Target, a bacterial YCII-related domain-containing protein: MAAHYLYRLQATRPMMLSEGPTPEEAAVIEQHSAYLRALADKGVVLFYGRTTNADETAFGIVVLGGESEDVARHIMGNDPSVRDGVMRAELYPFRIAYMARR

Starting binder, a 124-residue nanobody: QVQLQESGGGLVQAGGSLRLSCAASGRIDSNTVMGWFRQAPGKEREFVATVSLLLDLTVYADFVKGRFTLSRDNAKNMVYLQMNSLKPEDTAVYYCGAVSIRPDGNGYRGKWYWGQGTQVTVSS

Folding the sequences together gives this model.
Amino acid sequence: MAAHYLYRLQATRPMMLSEGPTPEEAAVIEQHSAYLRALADKGVVLFYGRTTNADETAFGIVVLGGESEDVARHIMGNDPSVRDGVMRAELYPFRIAYMARR
Amino acid sequence: QVQLQESGGGLVQAGGSLRLSCAASGRIDSNTVMGWFRQAPGKEREFVATVSLLLDLTVYADFVKGRFTLSRDNAKNMVYLQMNSLKPEDTAVYYCGAVSIRPDGNGYRGKWYWGQGTQVTVSS
């Protein structure tokens, strides 16, 4: 049974969300968005999103297909937001219990 | 520990093409991400295209919209950017960049290395 993985993202500077990113942070976030889109287009990322609150409890998630843990960790580490320290991330083994049709 | 040298910039008419080259030397490994960034006068540096060597994944900025293609020659440690259908808005200094990524928890931070840049000017 292939396991899925999820990584959770949180800003390393909480005020980035409440007051907006610096120009350097914004450039990294643009790369991050393009990275996730490219992975989603290849079917490696199943879906991704974030909470819309701006306080320190805000977080994003990235749900990965049934790759190995080692591959999932490389994907998380190569995420530009993690790579460049704009966000921190934690990886979890994950099970998709149900996905509604839309 | 990475040195980068760009070439291939120049003046071109709108609709034209240019091919940028980046020669990399020093410690290049599978954890290295390489790519192209650009900076127009008075604007922030922006990402154009990157490749993750480990993941064999190329990522493009939205404004590229299929006009640019990143390719590489691993034997020569070369990365190229083929730029087609150039527009005046593409006028900028183009920089080759590289960063090494370490696969360890949340410690995937590395140091970016930059070339000196090559000027691309697209006339209308």
């Amino acid at each position: 049974m292939a396991a899925h993985y999820l990584y959770r993202l949180q800003a390393t500077r909480p005020m980035m969300l409440s007051e907006g990113p610096t120009p350097e942070e914004a450039a990294v976030i643009e790369q991050h968005s393009a990275y996730l889109r490219a992975l989603a287009d290849k079917g490696v990322v199943l879906f991704y999103g974030r909470t819309t609150n701006a306080d320190e409890t805000a977080f994003g998630i990235v749900v990965l297909g049934g790759e190995s843990e080692d591959v999932a960790r490389h994907i998380m580490g190569n995420d530009p937001s993690v790579r460049d320290g704009v966000m921190r991330a934690e990886l979890y083994p994950f099970r998709i219990a149900y996905m509604a049709r839309r | 520990q990475v040195q980068l040298q760009e070439s291939g910039g120049g003046l071109v008419q709108a609709g034209g093409s240019l091919r940028l080259s980046c020669a990399a030397s020093g410690r290049i490994d599978s954890n290295t991400v390489m790519g192209w960034f650009r900076q127009a006068p008075g604007k922030e540096r922006e990402f154009v295209a990157t490749v993750s060597l480990l993941l064999d994944l190329t990522v493009y900025a939205d404004f590229v919209k299929g006009r640019f293609t990143l390719s590489r020659d691993n034997a020569k440690n070369m990365v190229y950017l083929q730029m087609n259908s150039l527009k005046p808005e593409d006028t900028a200094v183009y920089y080759c960049g590289a960063v090494s990524i370490r696969p360890d928890g949340n410690g995937y931070r590395g140091k970016w290395y930059w070339g000196q840049g090559t000027q691309v000017t697209v006339s209308s």

The site is largely helical. In the starting design, the binder's framework lies against target P23, Q31 and A34. CDR2 spans target A34, Y35, L39 and K42 along with H74, I75 and N78, while CDR3 covers target G77, N78 and V82 to G85. Numbering is sequential along each chain and follows no antibody scheme. All structures and binding outcomes here come from computation, not experiment.

## Variant 1

Binder substitutions L to N at position 57, Y to G at 108 and W to R at 112 are computed to be strongly negative for binding against the starting design. Originally, L57 rests on target Y35, L39 and K42, Y108 on target G77 and V82, and W112 on target R83 and D84, hydrogen bonding to the latter. The variant cannot be placed reliably, so lost nonpolar surface is only a plausible cause.

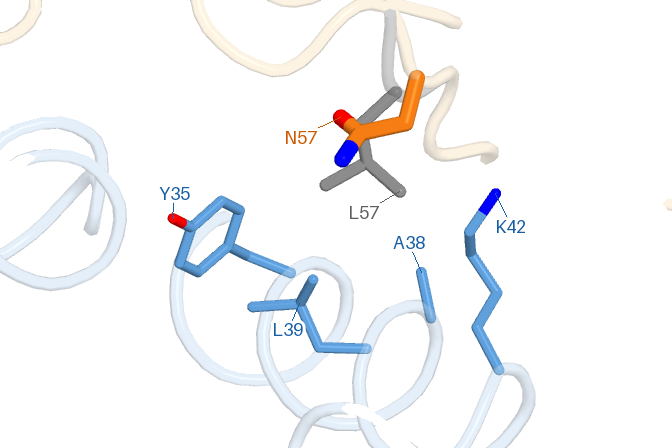
L to N at position 57, overlaid on the earlier pose, with the old side chain gray, the new one orange and target Y35, A38, L39 and K42 blue. Here and below, any dashes link polar atoms that lie close in one sampled model; the discussion ignores those that don't recur across predictions.

## Variant 2

Relative to the starting design, L to E at position 54, L to A at 55 and L to F at 57 greatly weaken the predicted association. These leucines cover target H74, I75, N78, Y35, L39 and K42. No dependable pose emerges. Added charge, a shorter side chain and a rigid ring could each disturb that fit.

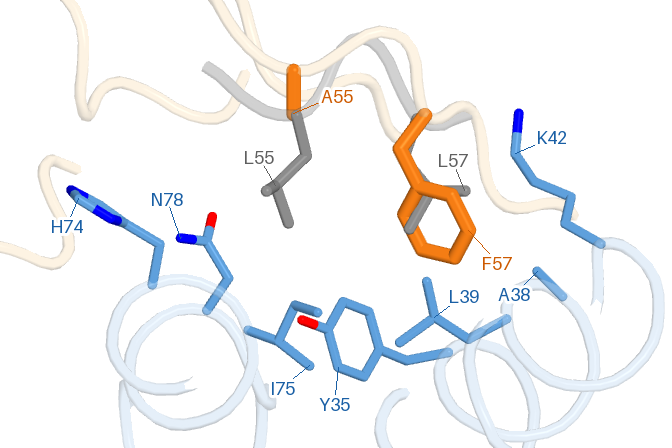
L to F at position 57 and L to A at 55, overlaid on the earlier pose near target Y35, L39, K42, I75 and N78.

## Variant 3

Bearing I to Q at position 101, R to H at 109 and W to R at 112, the binder is predicted to bind far less strongly. The original residues contact target N78, R83, D84 and G85, and their replacements' contacts are uncertain. Arginine at binder position 112 might be repelled by target R83, but it is never tested alone.

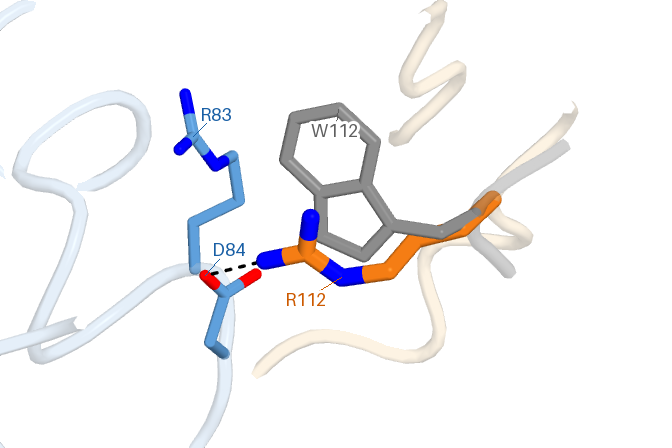
W to R at position 112, with target R83 and D84.

## Variant 4

Under L to A at position 57, I to L at 101 and Y to E at 108, modelled binding is much worse, and the pose is unresolved. Alanine would reach less of the target surface around Y35 and L39, leucine would reshape the contact with target N78 and R83, and glutamate would bring charge toward nonpolar target V82.

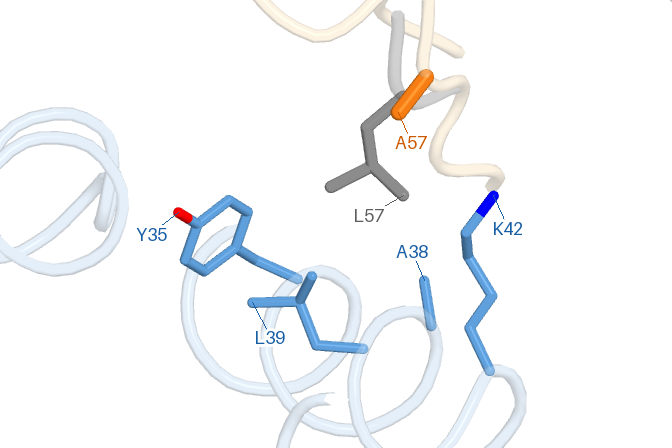
L to A at position 57, overlaid on the earlier pose beside target Y35, A38, L39 and K42.

## Variant 5

With L to Y at position 57, T to L at 58 and Y to I at 108 introduced, predicted affinity falls sharply. Binder T58 only grazes target A38, whereas binder L57 and Y108 make fuller contacts. No trustworthy pose is available, but the loss suggests that shape matters as well as hydrophobic bulk.

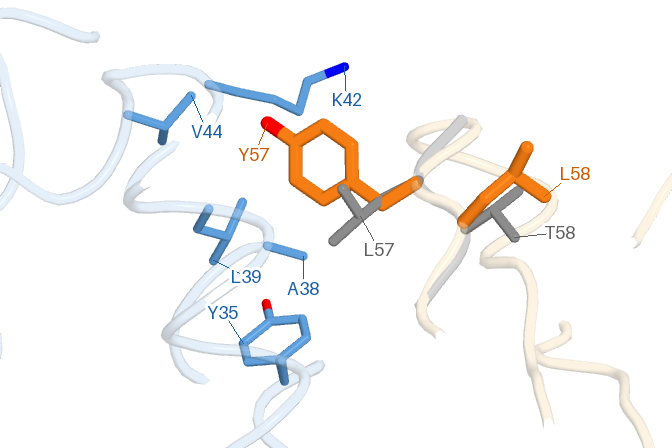
L to Y at position 57 and T to L at 58, overlaid on the earlier pose near target Y35, A38, L39 and K42.

## Variant 6

The combination of S to K at position 52, N to G at 106 and Y to L at 108 is computed to be strongly negative for binding. Beforehand, S52 hydrogen bonds to target N78, N106 brushes target R88, and Y108 covers target G77 and V82. A long lysine may fit poorly, or the aromatic ring may be missed, though the pose is too uncertain to tell. The starting design remains the best design so far.

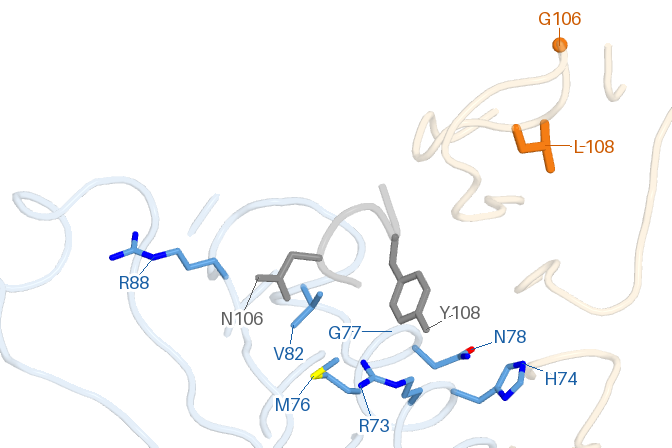
Y to L at position 108 and N to G at 106, overlaid on the earlier pose near target M76, G77, V82 and R88.

## Variant 7

Relative to the starting design, S to D at position 52, I to V at 101 and R to G at 109 strengthen the predicted association. Position 52 trades its hydrogen bond with target N78 for one with target H74, whose ring is a good partner for a carboxylate. V101 keeps target N78 and R83 and adds G77, while G109 gives up target G85 and just skims R83.

Elsewhere, binder L55 exchanges target Y35 for H74, binder V59 gains target A38, and binder E44 leaves target P23. No single substitution can take the credit, and all three are carried forward.

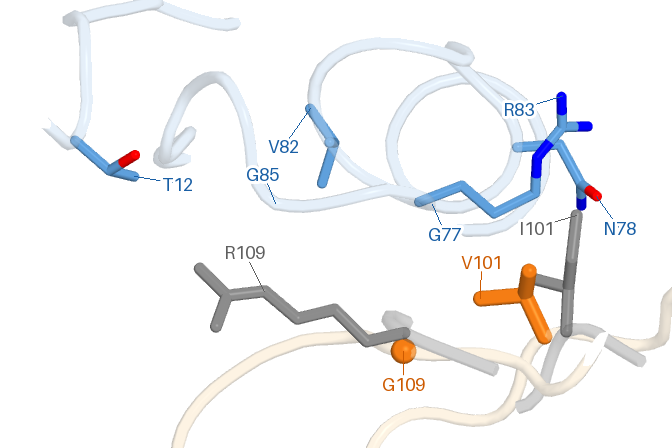
I to V at position 101 and R to G at 109, with target G77, N78, R83 and G85.

## Variant 8

Bearing V to T at position 33, the binder is predicted to bind more strongly than variant 7. This CDR1 residue lightly touches target N78 and R83 both before and after. Threonine adds a hydroxyl at similar size, which may suit these polar neighbours. The contacts themselves do not explain the gain, since binder L55 and V59 lose target I75 and A38, respectively. The substitution is kept.

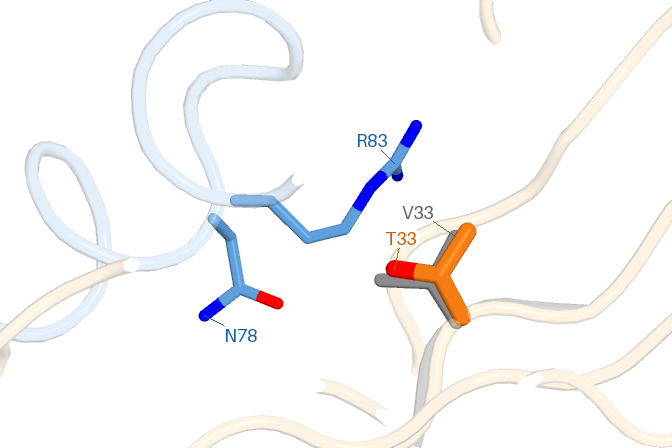
V to T at position 33, with target N78 and R83.

## Variant 9

Under L to A at position 57, V to T at 99 and Y to A at 108, modelled binding is much worse than for variant 8. L57 spans target Y35, A38, L39 and K42, but alanine reaches only K42. T99 retains target R83, and position 108, by now a glancing contact, stays marginal. Lost packing at 57 is the likeliest cause, although it is not isolated.

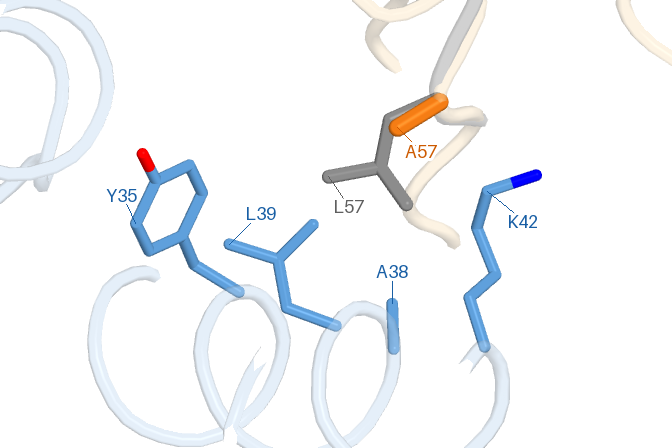
L to A at position 57, with target Y35, A38, L39 and K42.

## Variant 10

With D to S at position 52, V to I at 101 and R to F at 102 introduced, predicted affinity falls steeply. Position 52 loses its hydrogen bond to target H74, and position 101 moves from target N78 and R83 to G77. Neither residue at 102 engages the target consistently. The pose shifts and binder L57 loses target K42, suggesting that D52, V101 or both help to seat the binder.

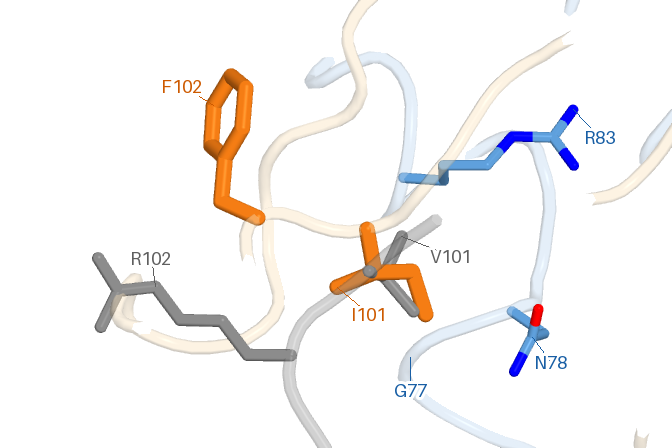
V to I at position 101 and R to F at 102, with target G77, N78 and R83.

## Variant 11

Computed against variant 8, T to V at position 33, L to N at 54 and Y to N at 108 are strongly negative for binding. The binder adopts a different pose. Position 33 now meets target Q31, position 54 leaves target H74 for a faint contact with R83, and position 108 loses its light contacts. The rearrangement obscures individual effects, and variant 8 remains the best design so far.

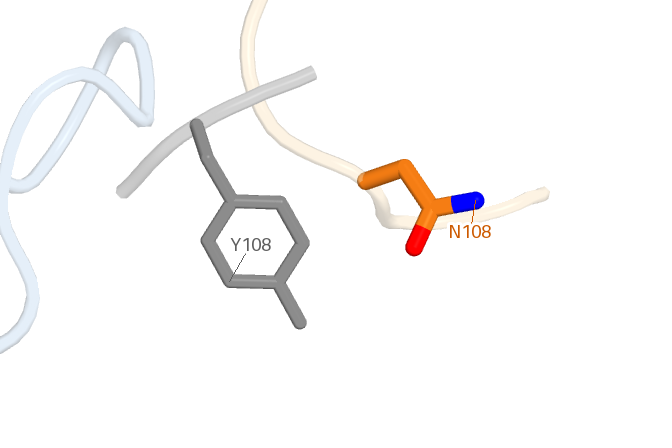
Y to N at position 108, with the old binder overlaid on the new pose and no target residue near enough to draw.

## Variant 12

Relative to variant 8, S to T at position 100, P to Y at 103 and K to E at 111 strengthen the predicted association. Of the old residues, only P103 brushes the target, at R73, and none of the new ones makes a lasting contact. Binder Y108, however, gains target M76. The benefit may be indirect, through CDR3 shape or charge. All three substitutions are carried forward.

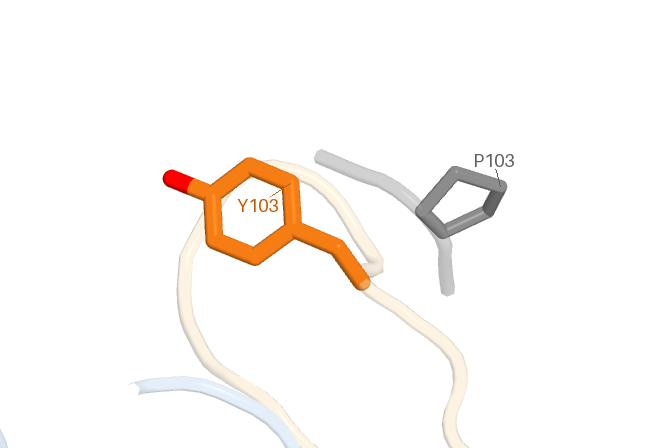
P to Y at position 103, with the old binder overlaid on the new pose and no target residue near enough to draw.

## Variant 13

Bearing D to S at position 52, V to I at 101 and Y to P at 103, the binder is predicted to bind far less strongly than variant 12. Serine loses the hydrogen bond to target H74, and binder G110 loses its backbone hydrogen bond with target R83. I101 adds target H74 to G77, N78 and R83, and other contacts form, including a hydrogen bond from the binder D56 backbone to target K42. These gains apparently do not compensate.

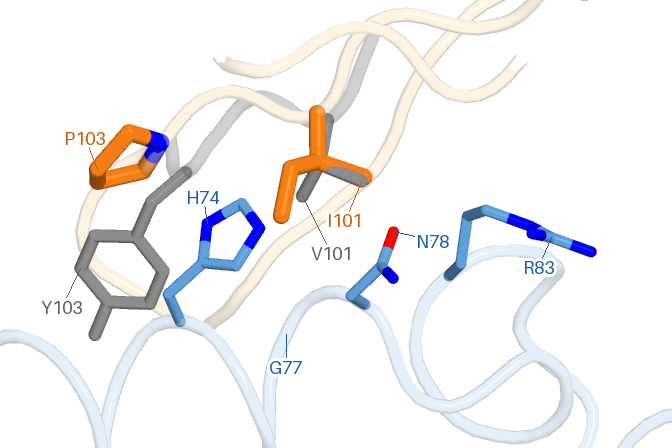
V to I at position 101 and Y to P at 103, with target H74, G77, N78 and R83.

## Variant 14

Under L to F at position 54, modelled binding is essentially unaffected. Phenylalanine keeps target H74 and adds V71, while binder L55 regains target I75. The position seems to accept a larger nonpolar side chain without benefiting from it, so leucine is retained.

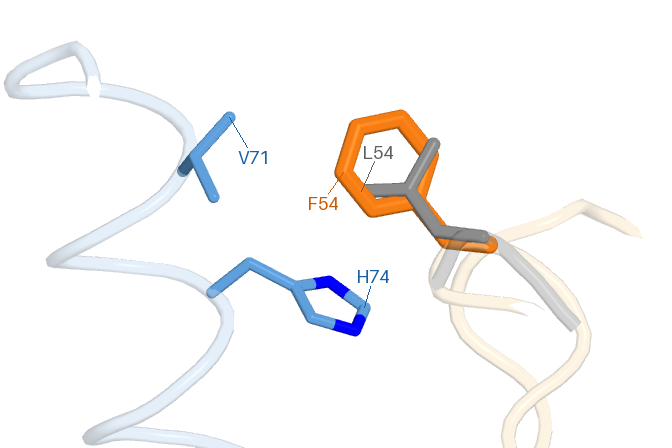
L to F at position 54, with target V71 and H74.

## Variant 15

With L to V at position 55, D to T at 56 and T to N at 58 introduced, predicted affinity falls. Position 55 no longer rests on target H74, although V55 and T56 form backbone hydrogen bonds to target K42. Position 58 still skims target A38. Losing leucine's reach, or the negative charge near target K42, may outweigh the new bonds. Variant 12 stays the best design so far.

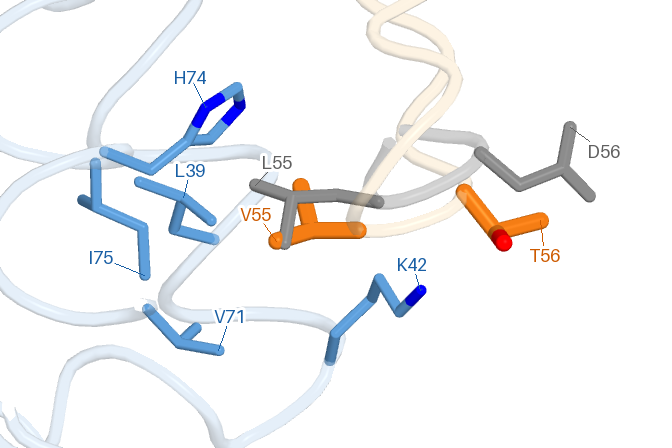
L to V at position 55 and D to T at 56, with target L39, K42, V71, H74 and I75.

## Variant 16

Together, D to S at position 56, Y to R at 108 and G to Y at 110 are computed to be strongly negative for binding. Position 56 stays at the edge of target K42, but R108 only grazes target M76, G77 and V82, where tyrosine sits closely. Y110 contacts target G77 and R83, replacing the backbone pairing with R83 by a hydrogen bond to the G77 backbone. Binder V101 loses target G77 and N78, and binder N31 loses its hydrogen bond to target H74, perhaps because the new ring displaces nearby loops.

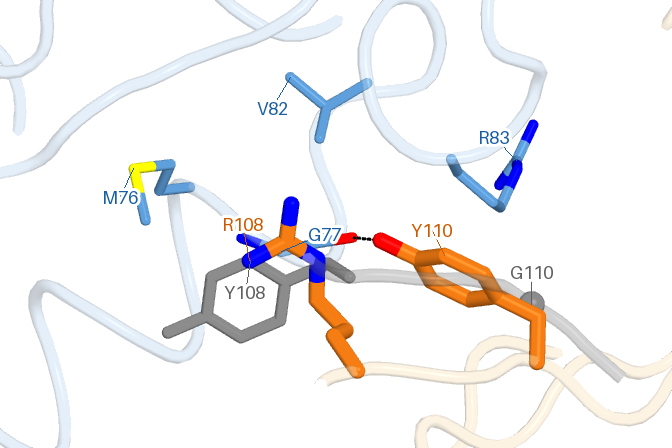
Y to R at position 108 and G to Y at 110, with the old binder overlaid on the new pose near target M76, G77, V82 and R83.

## Final design

Variant 12 is the best design overall: QVQLQESGGGLVQAGGSLRLSCAASGRIDSNTTMGWFRQAPGKEREFVATVDLLLDLTVYADFVKGRFTLSRDNAKNMVYLQMNSLKPEDTAVYYCGAVTVRYDGNGYGGEWYWGQGTQVTVSS

It carries T33, D52, T100, V101, Y103, G109 and E111. It is predicted to bind far better than the starting design, and its interface is modelled with confidence.

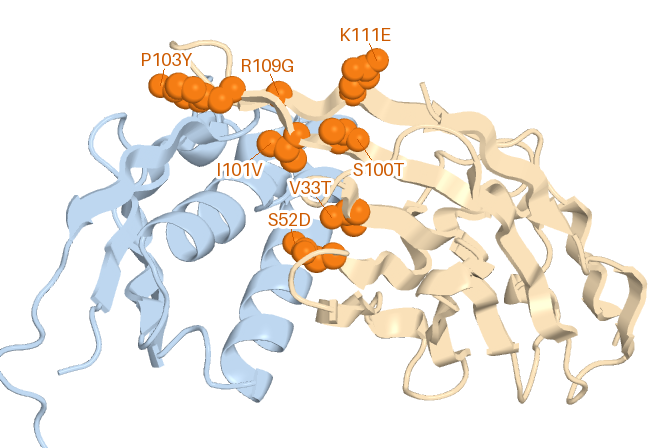
The final complex, with the target pale blue, the binder pale orange and side chains that differ from the start as orange spheres.

## What the target wants from a binder

In CDR2, the predictions favor leucine at 57, against target Y35, A38, L39 and K42. Every replacement tried fares much worse, though always alongside other substitutions. Around target H74, they favor hydrogen bonds from binder D52 and N31, with nonpolar side chains at 54 and 55. Leucine and phenylalanine serve about equally at 54.

In CDR3, they favor compact V101 against target G77, N78 and R83, aromatic Y108 over target M76, G77 and V82, and G110 paired with the backbone of target R83. Binder V99 and W112 also lie against that arginine, and nearby T33 is the only gain traced to a single substitution. Binder F47 and V59 cover target Q31, A34 and Y35, while binder D62 forms a salt bridge with target R37 despite lying near the like-charged target E30.

The predictions disfavor combinations that restore S52 and I101, shorten the CDR2 leucines or make them polar, replace Y108 or W112, or add bulk at 110. Extra contacts alone do not reliably improve predicted binding.